The binder covers a largely hydrophobic patch of helices and loops on its target, a cell wall galactomannoprotein from Akanthomyces.

Target sequence: MHFVQLTTSLLALATAGRAAMSSDTVVANVEEVTQLSADTNTIALKINLLNFARYAPQVGSNLAQIVATVTKYIADMSRNDKRDLVEDIDEITEGTVKAIWPKKRQAAPPFTEANQQAICDAFRGFVRVHEALLATVIGKHGLLSLMGFAGPIAAALRELEGVVDVLASGIIELVPICAQSATQDKNALDRSLRDAVDTYN

The starting design is a helical minibinder of 85 residues: SFSFSDMSEEELEEMFEKYMALLEDLIENPDPEYEEELHEALGVLVEMMGHDPDDMSHEEMMKYLKENPKEAMKVFIEMLKEQQQ

Predicted starting complex, target first:
């Protein structure tokens, strides 16, 4: 009696985990980080010789929040991949399960071209906003360093370089229709991140 | 929320020294974007010390601040505290 329900619940959990990352969710996640970074750029642009004590702490904390938010979305994308891997492991260890379990593990269907295009557009916006933020943070280096934030900002920028590279690579895999242009955008963003890291080291 | 009551005297002195170094660098390496802002920043400090910035060049203001570092640091800290009000 309860054994059948327990088995069904485990399969439902695995299936639900894989279905959680729609193209709409990818776009929303990318746009959320982009908005946080745009808001941070607005604050950073206000910083001057007369007001830096007011705004510099918020720029520092917002950079850490951007890192945390990107890290969360990477984990969410990786959880989908792990759900697919778990299904493959179940298939390997349970030979008779093949007759019941469809062979969907070899390739998940790609997003439609329209859904890929929405992700492409969101990613382009993500790149542009982050390049603008990094240019501003470089230009405000002297003022942002005054509050003892040089160390924390340098650490945040190094972490950001790592997590943005991973996120961008994961997004590009989802969008073959724009993979070449998205890769060029990613490489440009990687250079901007390196420039910012070098400025604060 | 940031508060100067959390900063030691040593931390405030380090911040002041870095601020003075930044102002001096802007004088030595002029940037049109910062020119008016630099004049205003130097001006606030010397005005709080009893001088009229309209009568002084950037170099004259910087020289005065460097020649009077204890009072310059005092007015700098007052300027920072006002940013939180």

Every structure and every effect on binding described here is computed, not measured. Each variant is made from the running best and compared with it. Residues belong to the binder unless marked as the target's.

## Variant 1: Y19R, L80F

Tyr19 in helix 1 hydrogen-bonds to the backbone of target Leu49 and touches target Leu49, Phe52 and Leu146. Leu80 in helix 4 also meets target Phe52. What happens with arginine at 19 and phenylalanine at 80?

Prediction: Computed binding drops sharply, and the binder can no longer be placed reliably. A charge among hydrophobic side chains is a plausible cause, though either change could be responsible.

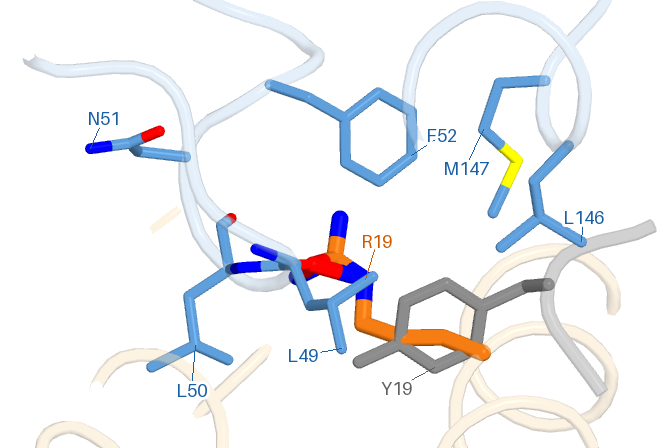
Y19R, with the old side chain gray, the new one orange, and target Leu49, Leu50, Asn51, Phe52, Leu146 and Met147 blue. Only one of the repeated predictions is pictured each time, with dashes for its possible hydrogen bonds; the discussion ignores those that don't recur across predictions.

## Variant 2: L23R, F76Y

Leu23 in helix 1 rests against target Leu49, and Phe76 in helix 4 against target Phe52. How do more polar side chains fare here?

Prediction: The variant ranks far worse, with no dependable model of the complex. Burying a charge or a hydroxyl may be costly, but their effects cannot be separated.

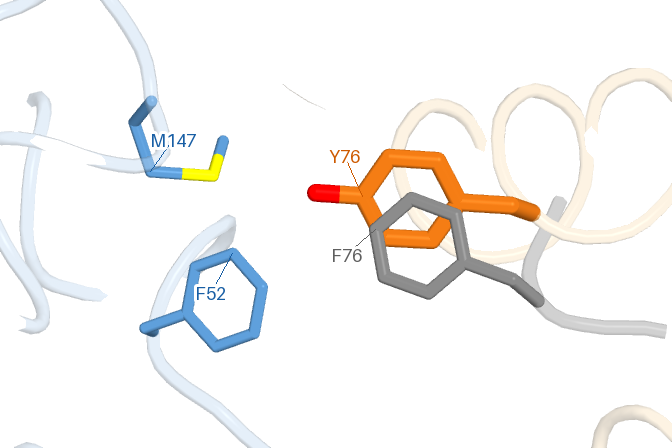
F76Y beside target Phe52 and Met147.

## Variant 3: F2P, M15I

Phe2 in the N-terminal loop touches target Met147, while Met15 in helix 1 touches target Leu146 and Met147. What do proline and isoleucine do?

Prediction: Computed binding holds about level, and the start remains the running best. Pro2 meets target Phe149 and Ile15 keeps target Leu146, so the new contact may offset the lost ones.

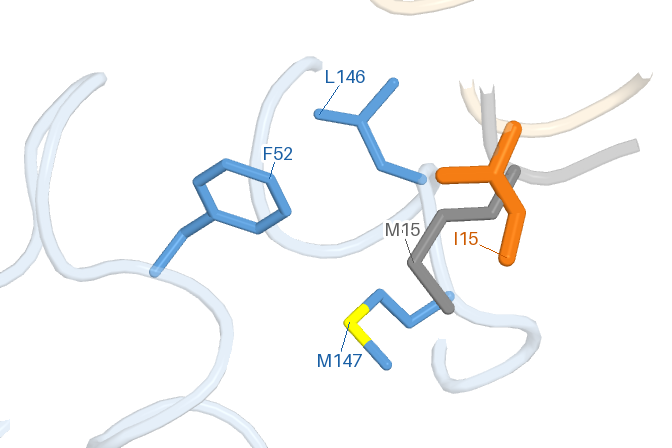
M15I with target Phe52, Leu146 and Met147.

## Variant 4: L23F, A41V

Leu23 contacts target Leu49, and Ala41 in helix 2 lies against target Leu49 and Leu50. What if both grow larger?

Prediction: Computed binding goes down. Val41 keeps alanine's partners, but Phe23 finds no lasting contact, and Met15 and Leu22 lose touch with target Leu146 and Gly142, respectively. The added bulk may shift how helix 1 sits.

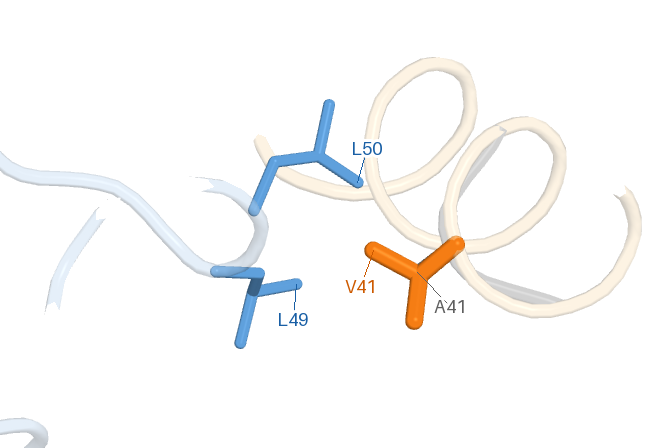
A41V near target Leu49 and Leu50, with the old binder overlaid on the new pose.

## Variant 5: E37D

Glu37 in helix 2 touches target Asn48 and Leu49 and hydrogen-bonds to the latter's backbone. Does shortening it by one carbon matter?

Prediction: The variant ranks worse. Asp37 keeps both neighbours but loses the hydrogen bond, and Leu22 parts from target Gly142. With the charge unchanged, shorter reach is the likely cause in this setting.

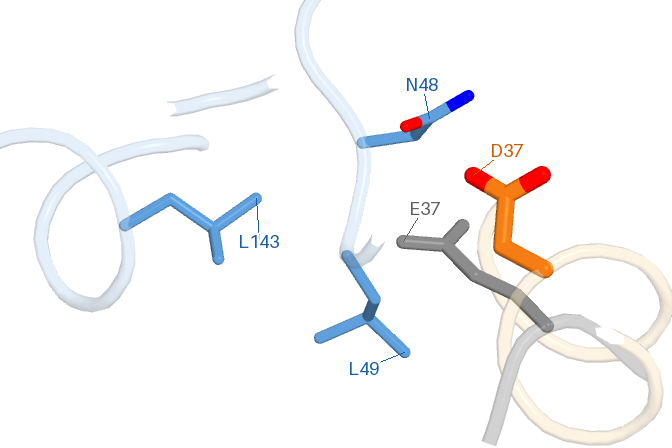
E37D with target Asn48, Leu49 and Leu143.

## Variant 6: L38S

Leu38 in helix 2 only grazes target Leu49. What does a small, polar serine do there?

Prediction: The ranking is essentially unchanged. Ser38 is just as peripheral, which probably explains the tolerance. Elsewhere, Phe2 picks up target Phe149.

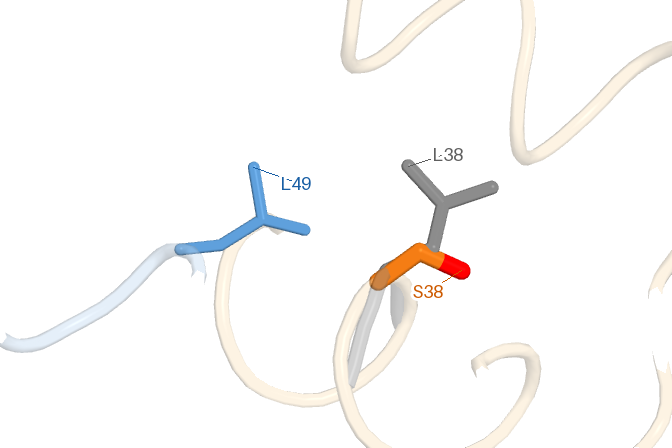
L38S and target Leu49.

## Variant 7: M15L, K18Q

Met15 lies against target Leu146 and Met147, while Lys18, a turn along helix 1, brushes target Ser145 and Leu146. How do leucine and glutamine compare?

Prediction: Computed binding stays about the same. Leu15 preserves methionine's contacts and Gln18 remains at the margin, so the interface seems little altered, although Tyr19 loses target Leu146.

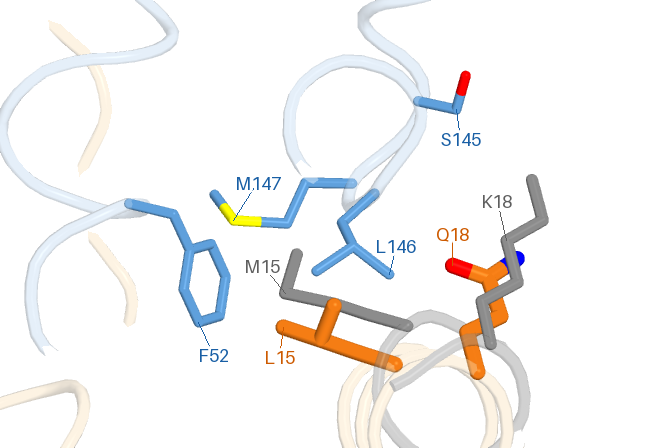
M15L and K18Q with target Phe52, Ser145, Leu146 and Met147.

## Variant 8: M15V, L26I

Met15 meets target Leu146 and Met147, and Leu26, further along helix 1, meets target Leu49. What follows when both become beta-branched?

Prediction: Computed binding goes up, and both changes enter the running best. Val15 keeps target Met147 and Ile26 keeps target Leu49. Met7 and Leu80 now reach target Met147 and Phe2 gains target Phe149, while Phe4 and Tyr19 give up some contact. The smaller valine may let its neighbours close in, but neither change is tested alone.

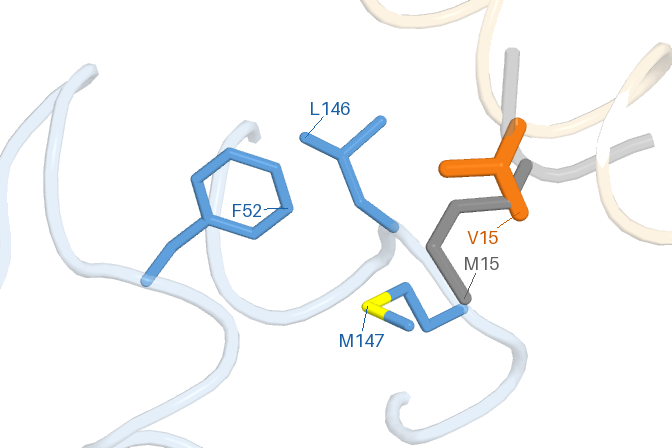
M15V with target Phe52, Leu146 and Met147.

## Variant 9: M7F, Q84N

Met7 in the N-terminal loop touches target Met147, and Gln84 in helix 4 hydrogen-bonds to the backbone of target Ala53. What comes of a ring at 7 and a shorter amide at 84?

Prediction: The variant ranks about level, and neither change is kept. Phe7 takes over methionine's contact. Asn84 loses its bond, but Gln83 gains one to the backbone of target Arg54, perhaps compensating.

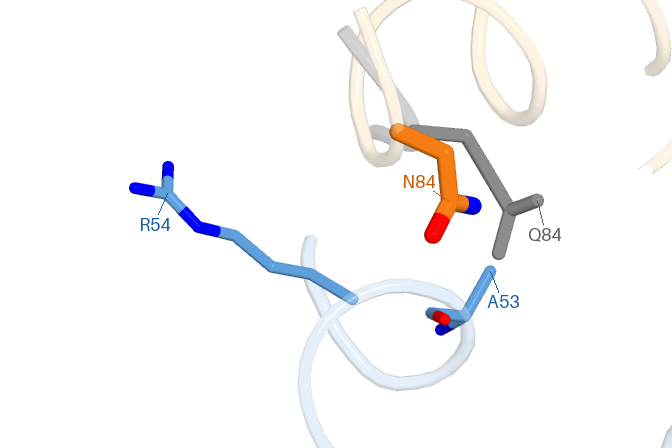
Q84N beside target Ala53 and Arg54.

## Variant 10: M7F

What does replacing Met7, the neighbour of target Met147, do on its own?

Prediction: Again, computed binding hardly moves. Phe7 touches the same residue, suggesting that either hydrophobic side chain serves. By comparison, Q84N also appears neutral in variant 9.

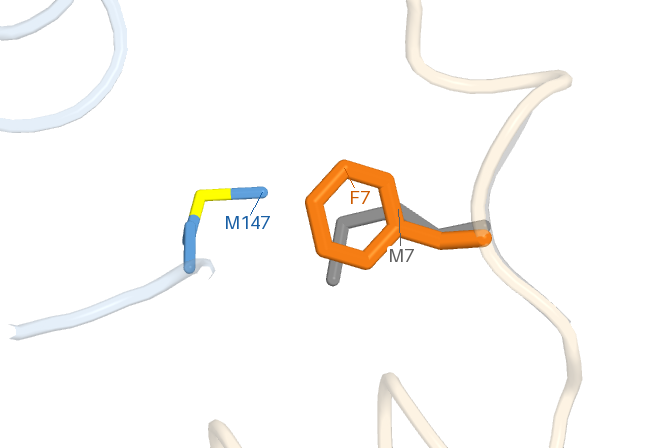
M7F beside target Met147.

## Variant 11: K18R, Q83I

Lys18 skims target Leu146. Gln83 in helix 4 lies along target Leu50, Asn51 and Ala53, and its side chain hydrogen-bonds to the backbone of target Leu50, Phe52 and Ala53. How do arginine at 18 and isoleucine at 83 fare?

Prediction: Computed binding goes down. Arg18 bonds to the backbone of target Ser145, and Ile83 retains a main-chain bond to target Arg54. Isoleucine's side chain cannot form hydrogen bonds, however, which probably outweighs any gain. Met7 and Leu80 also lose target Met147.

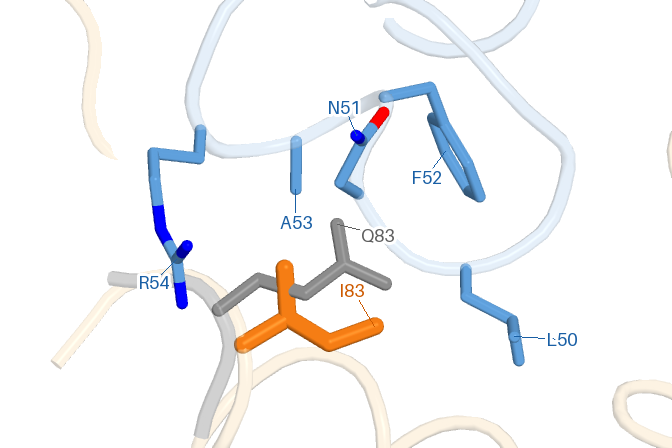
Q83I with target Leu50 through Arg54.

## Variant 12: L38I, Q83L

Leu38 sits at the fringe of target Leu49, while Gln83 bonds to the target backbone at Leu50, Phe52 and Ala53. What about isoleucine at 38 and leucine at 83?

Prediction: This pair ranks far worse. Ile38 stays marginal, and Leu83 touches only target Leu50, with no hydrogen bonds. Since position 38 tolerates serine, the missing amide at 83 is the likelier cause.

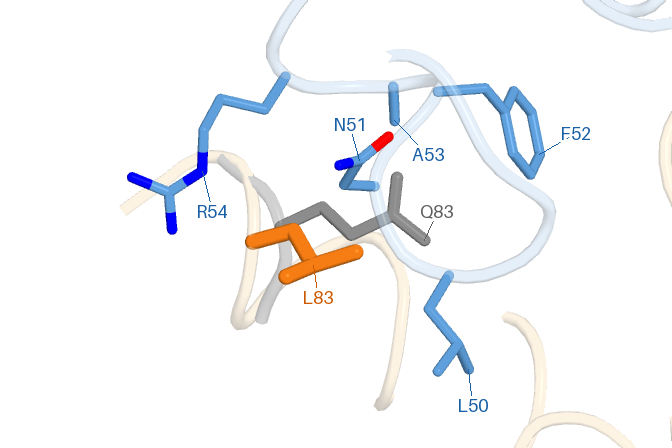
Q83L with target Leu50 through Arg54.

## Variant 13: V75Y

Val75 in helix 4 has no consistent contact with the target. Does a much larger tyrosine make a difference?

Prediction: No real difference appears in the ranking. Tyr75 does not engage the target either, which may be why, although Val44 and Gln83 lose some packing against target Leu50.

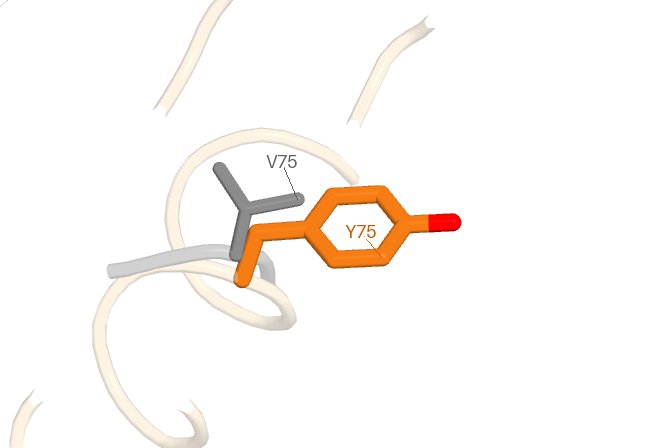
V75Y, with no target residue near enough to draw.

## Variant 14: L22F, Q84N

Leu22 in helix 1 sits among target Leu49, Gly142 and Leu143, and Gln84 bonds to the backbone of target Ala53. What do phenylalanine and asparagine bring?

Prediction: The variant ranks better and becomes the running best. Both new residues keep the old contacts. Phe2 shifts onto target Gly60, Pro152 and Ile153, and it leaves target Met147, as do the binder's Val15 and Leu80. Because Q84N looks neutral earlier, fuller packing by Phe22 is the likelier cause, though it is not isolated here.

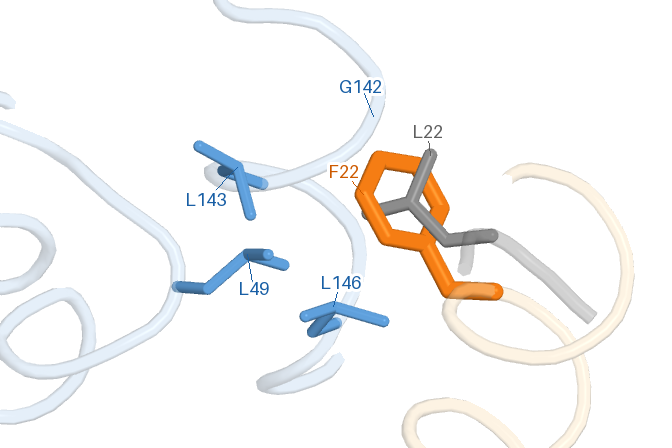
L22F with target Leu49, Gly142, Leu143 and Leu146.

## Variant 15: F2S, F76W

Phe2 now lies among target Pro57, Gly60, Phe149, Pro152 and Ile153, and Phe76 meets target Phe52. What if the first shrinks and the second grows?

Prediction: Computed binding falls. Ser2 only brushes target Pro57 and Phe149, Trp76 scarcely reaches target Phe52, and Leu80 loses that ring too. Lost hydrophobic packing at either site could explain the result.

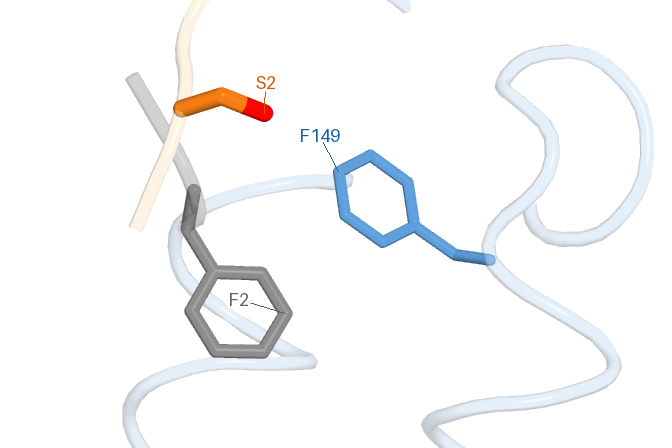
F2S near target Phe149, with the old binder overlaid on the new pose.

## Variant 16: K18R

Lys18 makes only glancing contact with target Ser145, Leu146 and Gly148. What does arginine do by itself?

Prediction: Computed binding goes up, and Arg18 joins the running best. It hydrogen-bonds to the backbone of target Ser145 and Leu146 and leans on that leucine, which Tyr19 and Phe22 now touch as well. Its guanidinium group probably suits the carbonyls exposed near the end of the target helix. This also points to Q83I as the liability in variant 11.

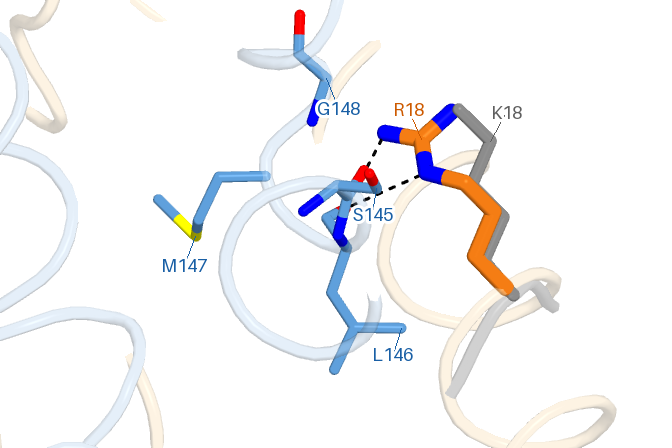
K18R with target Ser145, Leu146, Met147 and Gly148.

## Variant 17: I26V, E37D

Ile26 touches target Leu49, while Glu37 meets target Asn48 and Leu49 and bonds to the latter's backbone. What happens when both are shortened?

Prediction: The ranking stays about even, so the running best stands. Val26 loses its contact and Asp37 keeps only its packing with target Leu49, while Phe2 gains target Ser61 and Tyr34 gains target Leu143. These gains may compensate, but the contacts do not clearly explain the difference from variant 5.

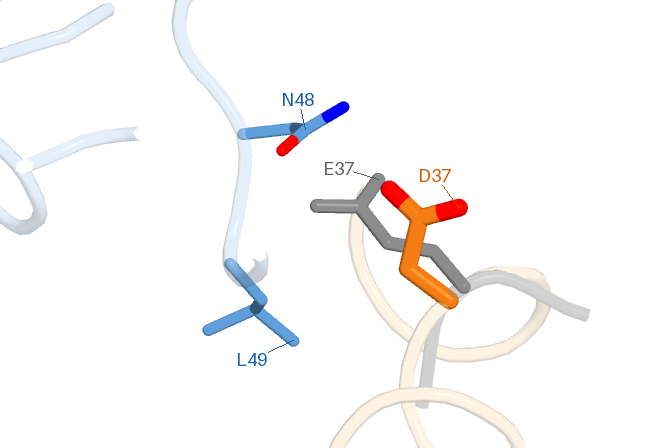
E37D beside target Asn48 and Leu49.

## Variant 18: F22I

Phe22 contacts target Leu49, Gly142, Leu143 and Leu146. How does isoleucine compare?

Prediction: Computed binding goes down steeply. Ile22 loses target Leu49 and Leu143, and Phe2 withdraws from target Gly60, Pro152 and Ile153. Leucine and phenylalanine both bridge target Leu49 and Leu143, so isoleucine's beta-branched shape seems to be the problem.

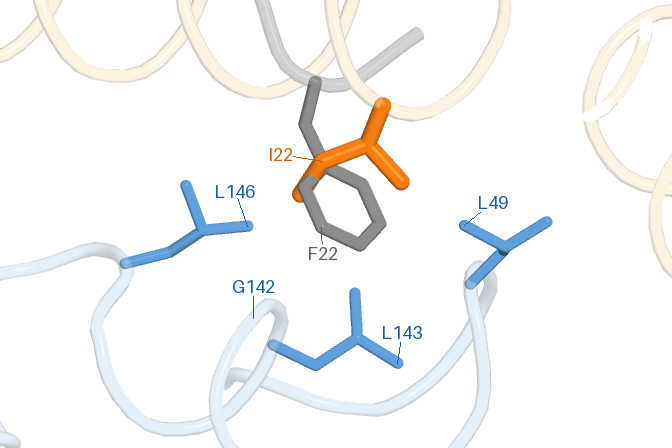
F22I with target Leu49, Gly142, Leu143 and Leu146.

## What the target wants

The overall best is variant 16, which carries M15V, K18R, L22F, L26I and Q84N. It ranks far better than the start, and its interface is predicted with confidence.

Final sequence: SFSFSDMSEEELEEVFERYMAFLEDIIENPDPEYEEELHEALGVLVEMMGHDPDDMSHEEMMKYLKENPKEAMKVFIEMLKEQNQ

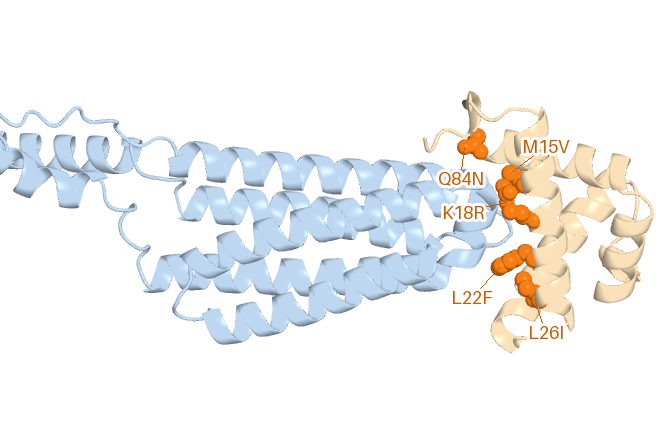
The final complex, with the target pale blue, the binder pale orange and the side chains that differ from the start as orange spheres.

The predictions favor close hydrophobic packing around target Leu49 and Phe52. Tyr19 touches both, while Phe22, Leu23, Ile26 and Ala41 surround the leucine and Val15, Phe76 and Leu80 meet the phenylalanine. At 22, the best design uses a ring that spans from target Leu49 to the target helix bearing Leu143 and Leu146. Phe2 extends the interface toward target Phe149, Pro152 and Ile153.

They also favor polar side chains that reach the target's backbone: arginine at 18, glutamine at 83 and, less consistently, glutamate at 37. Tyr19 and Asn84 bond to that backbone too. Positions 7, 15, 38 and 75 tolerate the replacements tried.

The predictions argue against isoleucine at 22 and aliphatic side chains at 83. On the less certain evidence of paired changes, they also discourage arginine at 19 or 23, serine at 2, and extra bulk at 23, 41, 76 or 80.